The target is a DUF148 domain-containing protein from Parascaris univalens.

Target sequence: MQIMTEDLTTPNEAPTSNDEQVPHFIKNLNTESLQELEKILQDSSITKQQQEEAITEWANKQGGEIQELFKEEVKELHNVIETMNTKIDESDMDDVAKDAAHKMQAVFSDMGITVGENAQKLSTIMNSLSTEDQGQVNEFLFSMIKPIIDLTQSK

Starting binder: QISRIARALASLQAIRFGLGFLKRIKRRAEERGEEVSEDLEEFFERIKEAARRLIEEALEELRQ

Predicted starting complex, target first:
């Protein structure tokens, strides 16, 4: 003898892609998180390597997507520095200015100095140059930072 | 005055981690159709304004 019952239950089709969910990506970037990042970015007493590691650790706390984005930024920065010597050699700077720019590239590459020491070493190289050579190096370096200038002007 | 340019370059190297990183974050949020919070936008603007100030100092020295 078989007993039949009607099942009035329908599958629950609650939407899973609803924009009303708090996005995992955004909710981890709260005021406290951003203040922590700001402190790391402003600390000139740690080495450049320590800064990279501190931001990596910060990014890990925010989630894998934020960590991935930071790894991409690190890779791009290192690539810019690694290609700098080729661009110096291809420039129309004179030999004295090119030599100074190569020394500055070595400072940019040195992850073992502090953010503050980085500035001091770059200033020392620049101060060793004639006004004319300083102008050539500054024009070259300005061309290198053009993408950063563009970032300050974008929405 | 000469040290202003070297200081600007060193600060821009460090600020690049802030600006480039934050730009990547904003781009990813846009790709997902997510709004960036007011706190994050204010943080972006503070970092952009600091960088803008340093760039203006460097440009002033180039003009002699």

Every structure and outcome here comes from a prediction model, and none has been tested by experiment.

Problem: What does F21L, in the binder's first helix, do to the complex?

Solution: Predicted affinity increases, and this variant becomes the current lead. Phe21 sat against the target's Ile55, Trp58, Ile66, Leu69 and Phe70. Leucine keeps Trp58, Leu69 and Phe70, while binder Leu9 gains target Ile145 and binder Phe17 gains target Glu52. A smaller hydrophobic side chain may let the helix settle more comfortably.

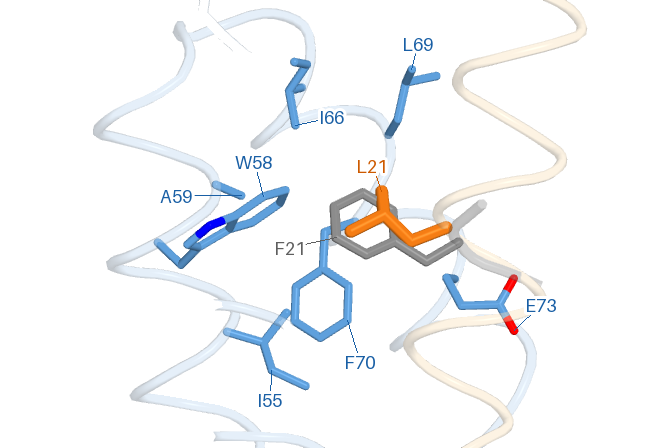
F21L near target Trp58, Leu69 and Phe70, with the old side chain gray, the new one orange and target residues blue. In every panel, a dashed line is a polar contact in that particular model; the discussion ignores those that don't recur across predictions.

Problem: How does I5P, near the start of that helix, compare?

Solution: Predicted affinity is about the same, so the lead stays. Proline rests against target Asn138 as isoleucine did, though binder Ala6 loses target Leu122. A helix's first turn often tolerates proline, which may apply here.

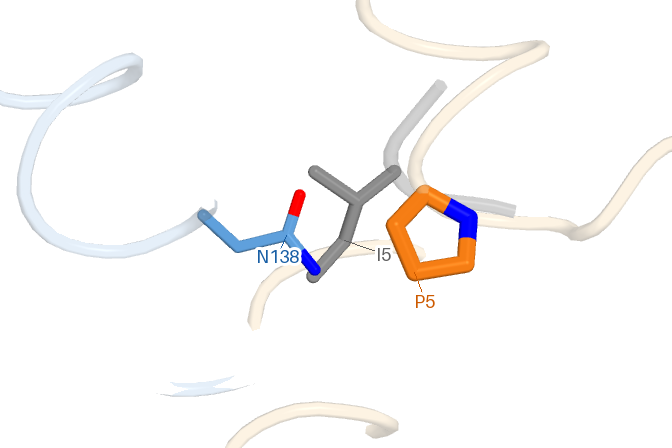
I5P beside target Asn138.

Problem: What about R32I, at the other end of the helix?

Solution: The mutation is predicted to be neutral and is not kept. Isoleucine preserves the contact with target Phe25 but gives up the salt bridge to Glu65. Binder Glu34 picks up target His24 and Ile26, perhaps compensating.

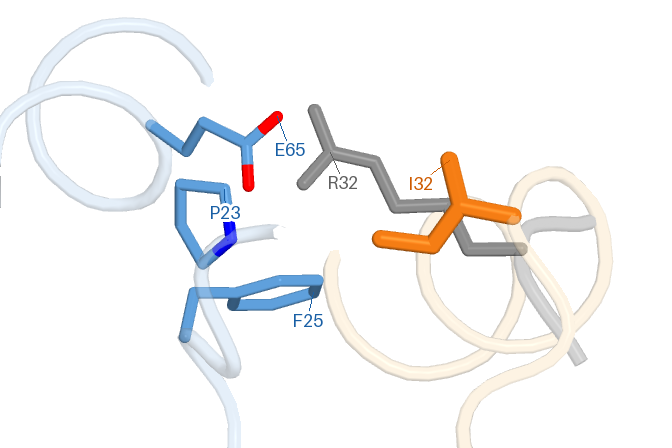
R32I with target Phe25 and Glu65.

Problem: What happens with L62F, late in the second helix?

Solution: There is no clear change in predicted affinity, and the lead stands. Both side chains lie against target Asn138, so the ring finds no new partner.

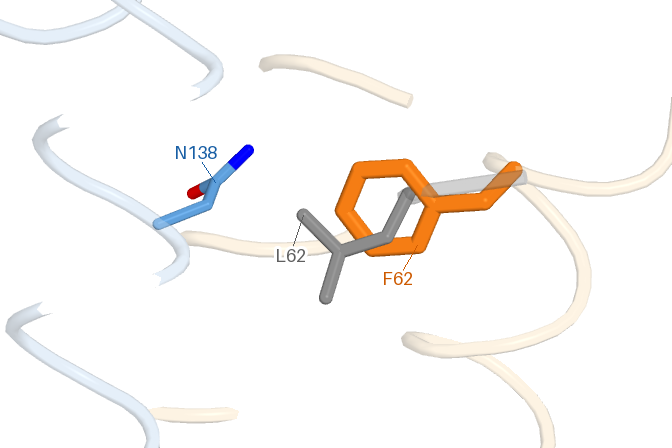
L62F beside target Asn138.

Problem: How do A6G, L9N and L21N fare together?

Solution: They are predicted to destabilize the complex severely and are dropped. In the lead, Ala6 touches target Leu122 and Ser123, Leu9 meets Phe108, Leu141 and Ile145, and Leu21 occupies its hydrophobic patch. The model cannot place the variant reliably, so its contacts are unknown. Polar asparagines suit these surfaces poorly and glycine loosens helices, but no single mutation can be blamed.

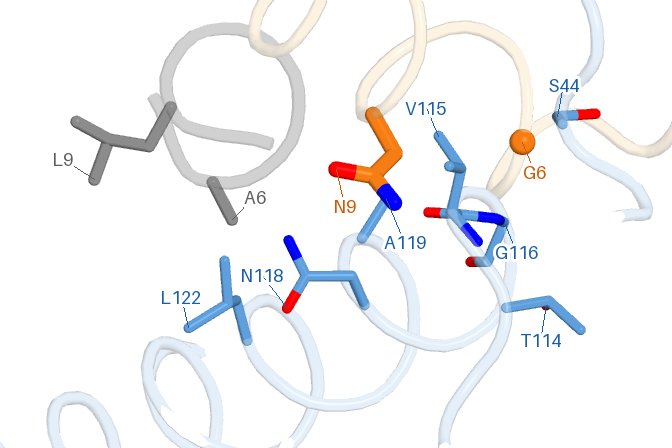
L9N and A6G, overlaid on the earlier design's pose, near target Val115, Asn118, Ala119 and Leu122.

Problem: What does L21S do alone?

Solution: Predicted affinity decreases sharply, so Leu21 stays. Serine reaches only target Phe70, losing Trp58 and Leu69. Binder Arg24 also loses its salt bridge to target Glu76, and binder Gln13 its hydrogen bond to the target's Phe108 backbone. A small polar group probably leaves this patch underfilled.

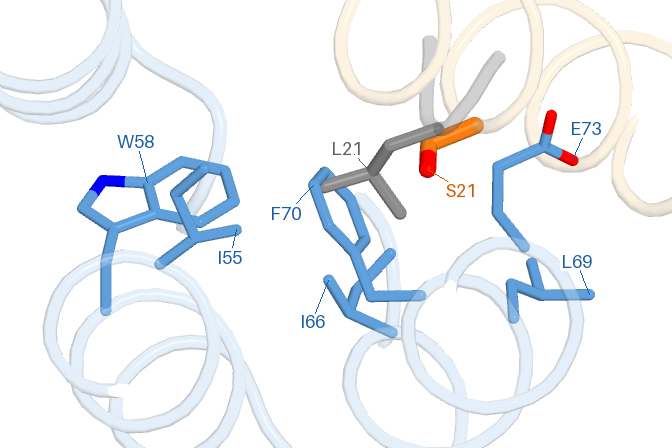
L21S among target Trp58, Leu69 and Phe70.

Problem: What is the effect of combining L21P, L59F and L62S?

Solution: The complex is predicted to be far less stable, and the lead is unchanged. Pro21 touches target Leu69, Phe70 and Glu73 but loses Trp58. Phe59 adds target Ile145 to the existing Phe142 contact, while Ser62 only grazes Asn138. Proline may distort the helix, though these effects cannot be separated.

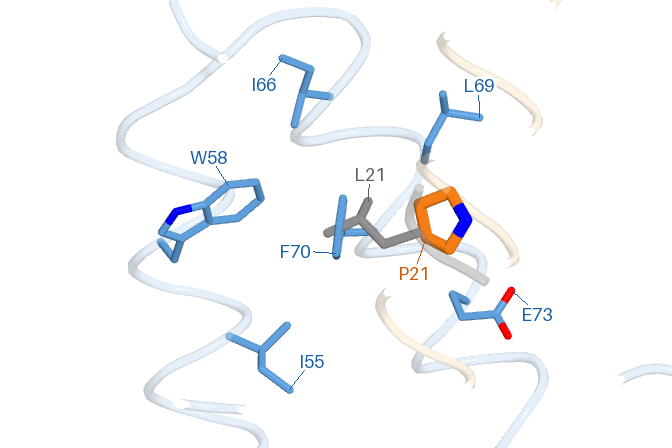
L21P with target Trp58, Leu69, Phe70 and Glu73.

Problem: How does a variant with L9P, F43Y and K48P compare?

Solution: Predicted affinity decreases steeply, and it is set aside. The binder shifts, and position 9 trades target Phe108 and Ile145 for Met104 and Met126. Tyr43 keeps target Leu34 but loses Leu37 and Glu38. Pro48 lacks lysine's hydrogen bond to the target's Ser154 backbone and hardly reaches Thr152. A proline in each helix could be disruptive, but the tyrosine may contribute too.

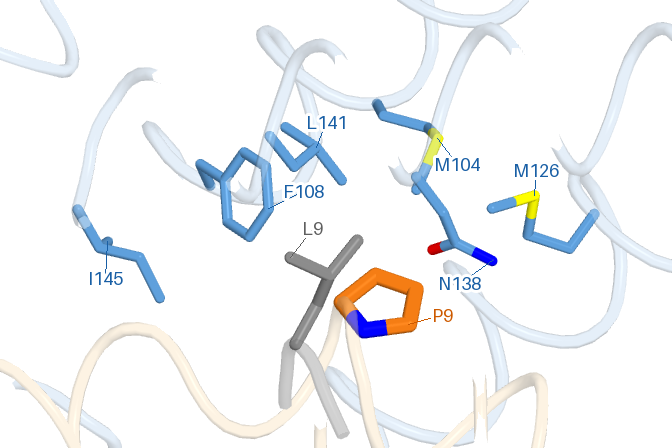
L9P among target Met104, Phe108, Met126, Leu141 and Ile145.

Problem: What follows from Q1N, I5M and I55N?

Solution: This set is predicted to destabilize the complex and is not kept. The binder again moves. Position 1 loses its backbone hydrogen bonds to target Ser123 and Asn127, Met5 merely brushes Asn138, and Asn55 gives up isoleucine's contact with target Ile149. Losing that hydrophobic pairing is one plausible cause among several.

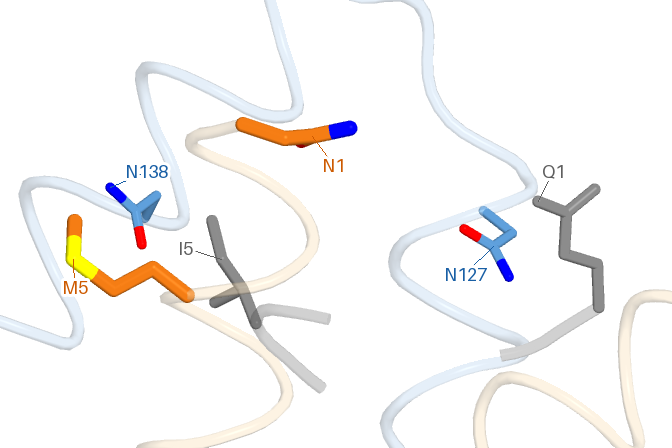
I5M and Q1N near target Asn138 and Asn127.

Problem: What does F43L, in the second helix, change?

Solution: Predicted affinity increases greatly, giving a new lead. Leucine keeps target Leu34 and Glu38 and lets go of Leu37. Elsewhere, binder Gln13 gains a hydrogen bond to target Lys48, binder Ala14 meets target Val115, and binder Asp39 nestles against target Thr31. Removing the bulky ring may allow a closer fit across the interface.

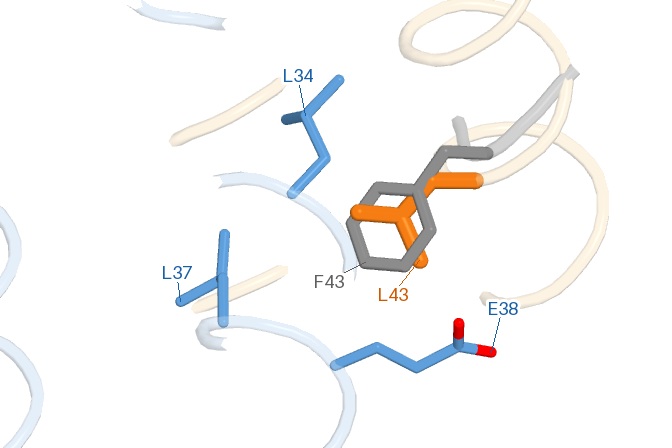
F43L with target Leu34, Leu37 and Glu38.

Problem: How do I5L, R16Q and F17P, all in the first helix, fare?

Solution: Together they are predicted to stabilize the complex, and all three join the lead. Leu5 keeps target Asn138 and trades Phe142 for Met126. Gln16 keeps target Leu77 and Ile148 but loses arginine's salt bridges to Glu73 and Glu76. Pro17 retains target Phe70 and Leu77, shedding Glu52, Ile55 and Val74. These contacts do not explain the gain, especially with a proline mid-helix, and no one mutation can take the credit.

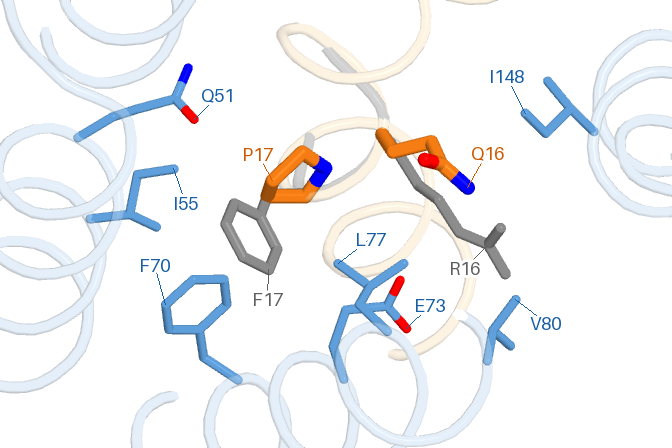
F17P and R16Q near target Phe70, Glu73, Leu77 and Ile148.

Problem: What comes of L62I?

Solution: Predicted affinity holds steady, and Leu62 remains. Both isomers contact target Asn138 and Phe142, so side-chain branching seems to matter little here.

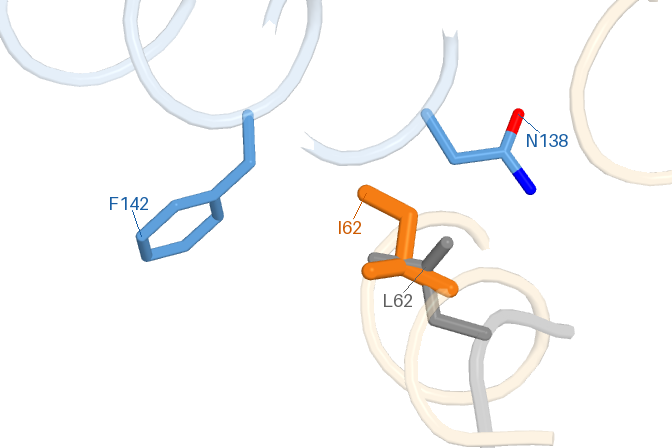
L62I with target Asn138 and Phe142.

Problem: How does the complex respond to K23V, in the first helix?

Solution: Its predicted stability is much the same, so the lead stays. Valine maintains the contact with target Leu151 but cannot hydrogen bond to Ser154, suggesting that this bond is dispensable.

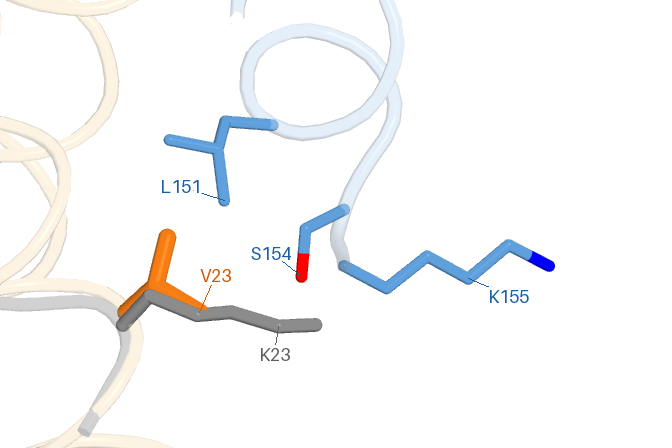
K23V near target Leu151 and Ser154.

Problem: What does A14H do in the same helix?

Solution: It leaves predicted affinity essentially unchanged and is not adopted. Histidine keeps alanine's contacts with target Gln51 and Val115 and adds hydrogen bonds to the backbone of target Leu41 and Asp43. The cost of stripping water from these polar groups may cancel the benefit.

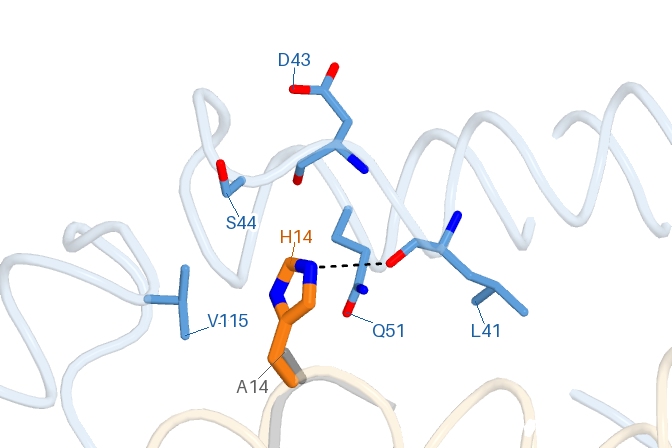
A14H among target Leu41, Asp43, Gln51 and Val115.

Problem: What is the result of Q1S, S3E and F44Y?

Solution: The combination is predicted to be neutral, and the lead stands. Ser1 loses the backbone hydrogen bonds to target Ser123 and Asn127, while Glu3 switches from Ser123 to Asn127. Tyr44, like phenylalanine, only skims the target's C-terminal end. The binder's first residues appear able to rearrange at little cost.

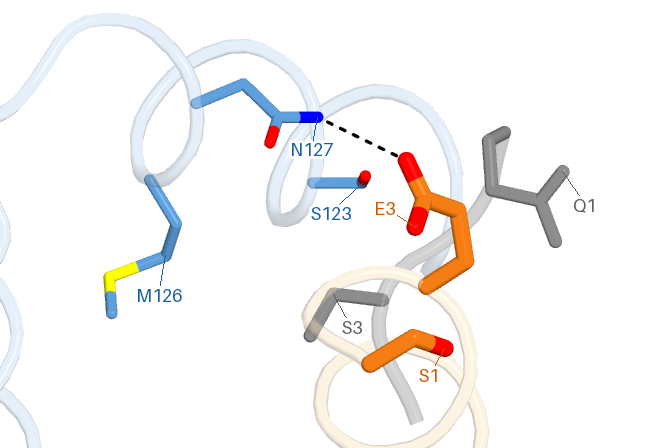
S3E and Q1S near target Ser123, Met126 and Asn127.

Problem: What about R7E, a charge reversal in the first helix?

Solution: Predicted affinity shows no real change, and Arg7 stays. Either residue scarcely reaches target Ala119, which may be why the charge matters little.

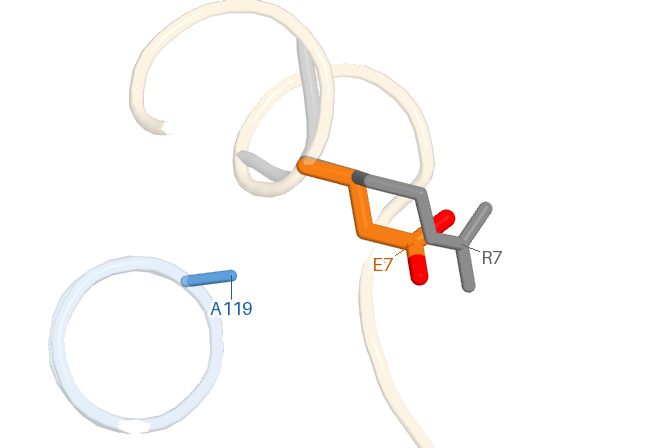
R7E beside target Ala119.

The best design overall carries I5L, R16Q, F17P, F21L and F43L. Its predicted affinity is far higher than the starting binder's, and its interface is modelled with confidence.

Final binder: QISRLARALASLQAIQPGLGLLKRIKRRAEERGEEVSEDLEELFERIKEAARRLIEEALEELRQ

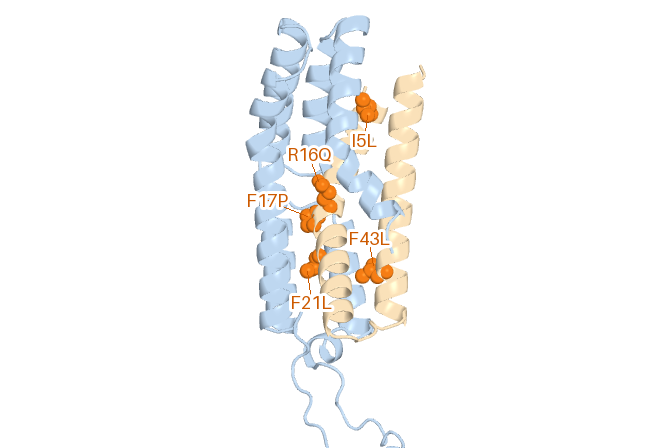
The final complex, with the target pale blue, the binder pale orange and side chains that differ from the start as orange spheres.

For this target, the predictions favor leucine over phenylalanine at two binder positions: 21, against target Trp58, Leu69 and Phe70, and 43, against target Leu34 and Glu38. They also favor Leu5, Gln16 and Pro17, but only as a tested group. Binder Leu9 and Ile55, facing target Phe108 and Ile149, look worth keeping hydrophobic, although neither was changed alone. Binder Gln13 supplies hydrogen bonds, and Arg24, Arg28 and Arg46 pair with target glutamates, but none of these was varied.

Binder positions 7, 14, 23 and 32 tolerate the substitutions tried, and 62 accepts other large hydrophobic side chains. The clearest thing to avoid is a small polar residue at 21. The predictions also disfavor combinations that put asparagine at 9, 21 or 55, or proline at 9, 21 or 48.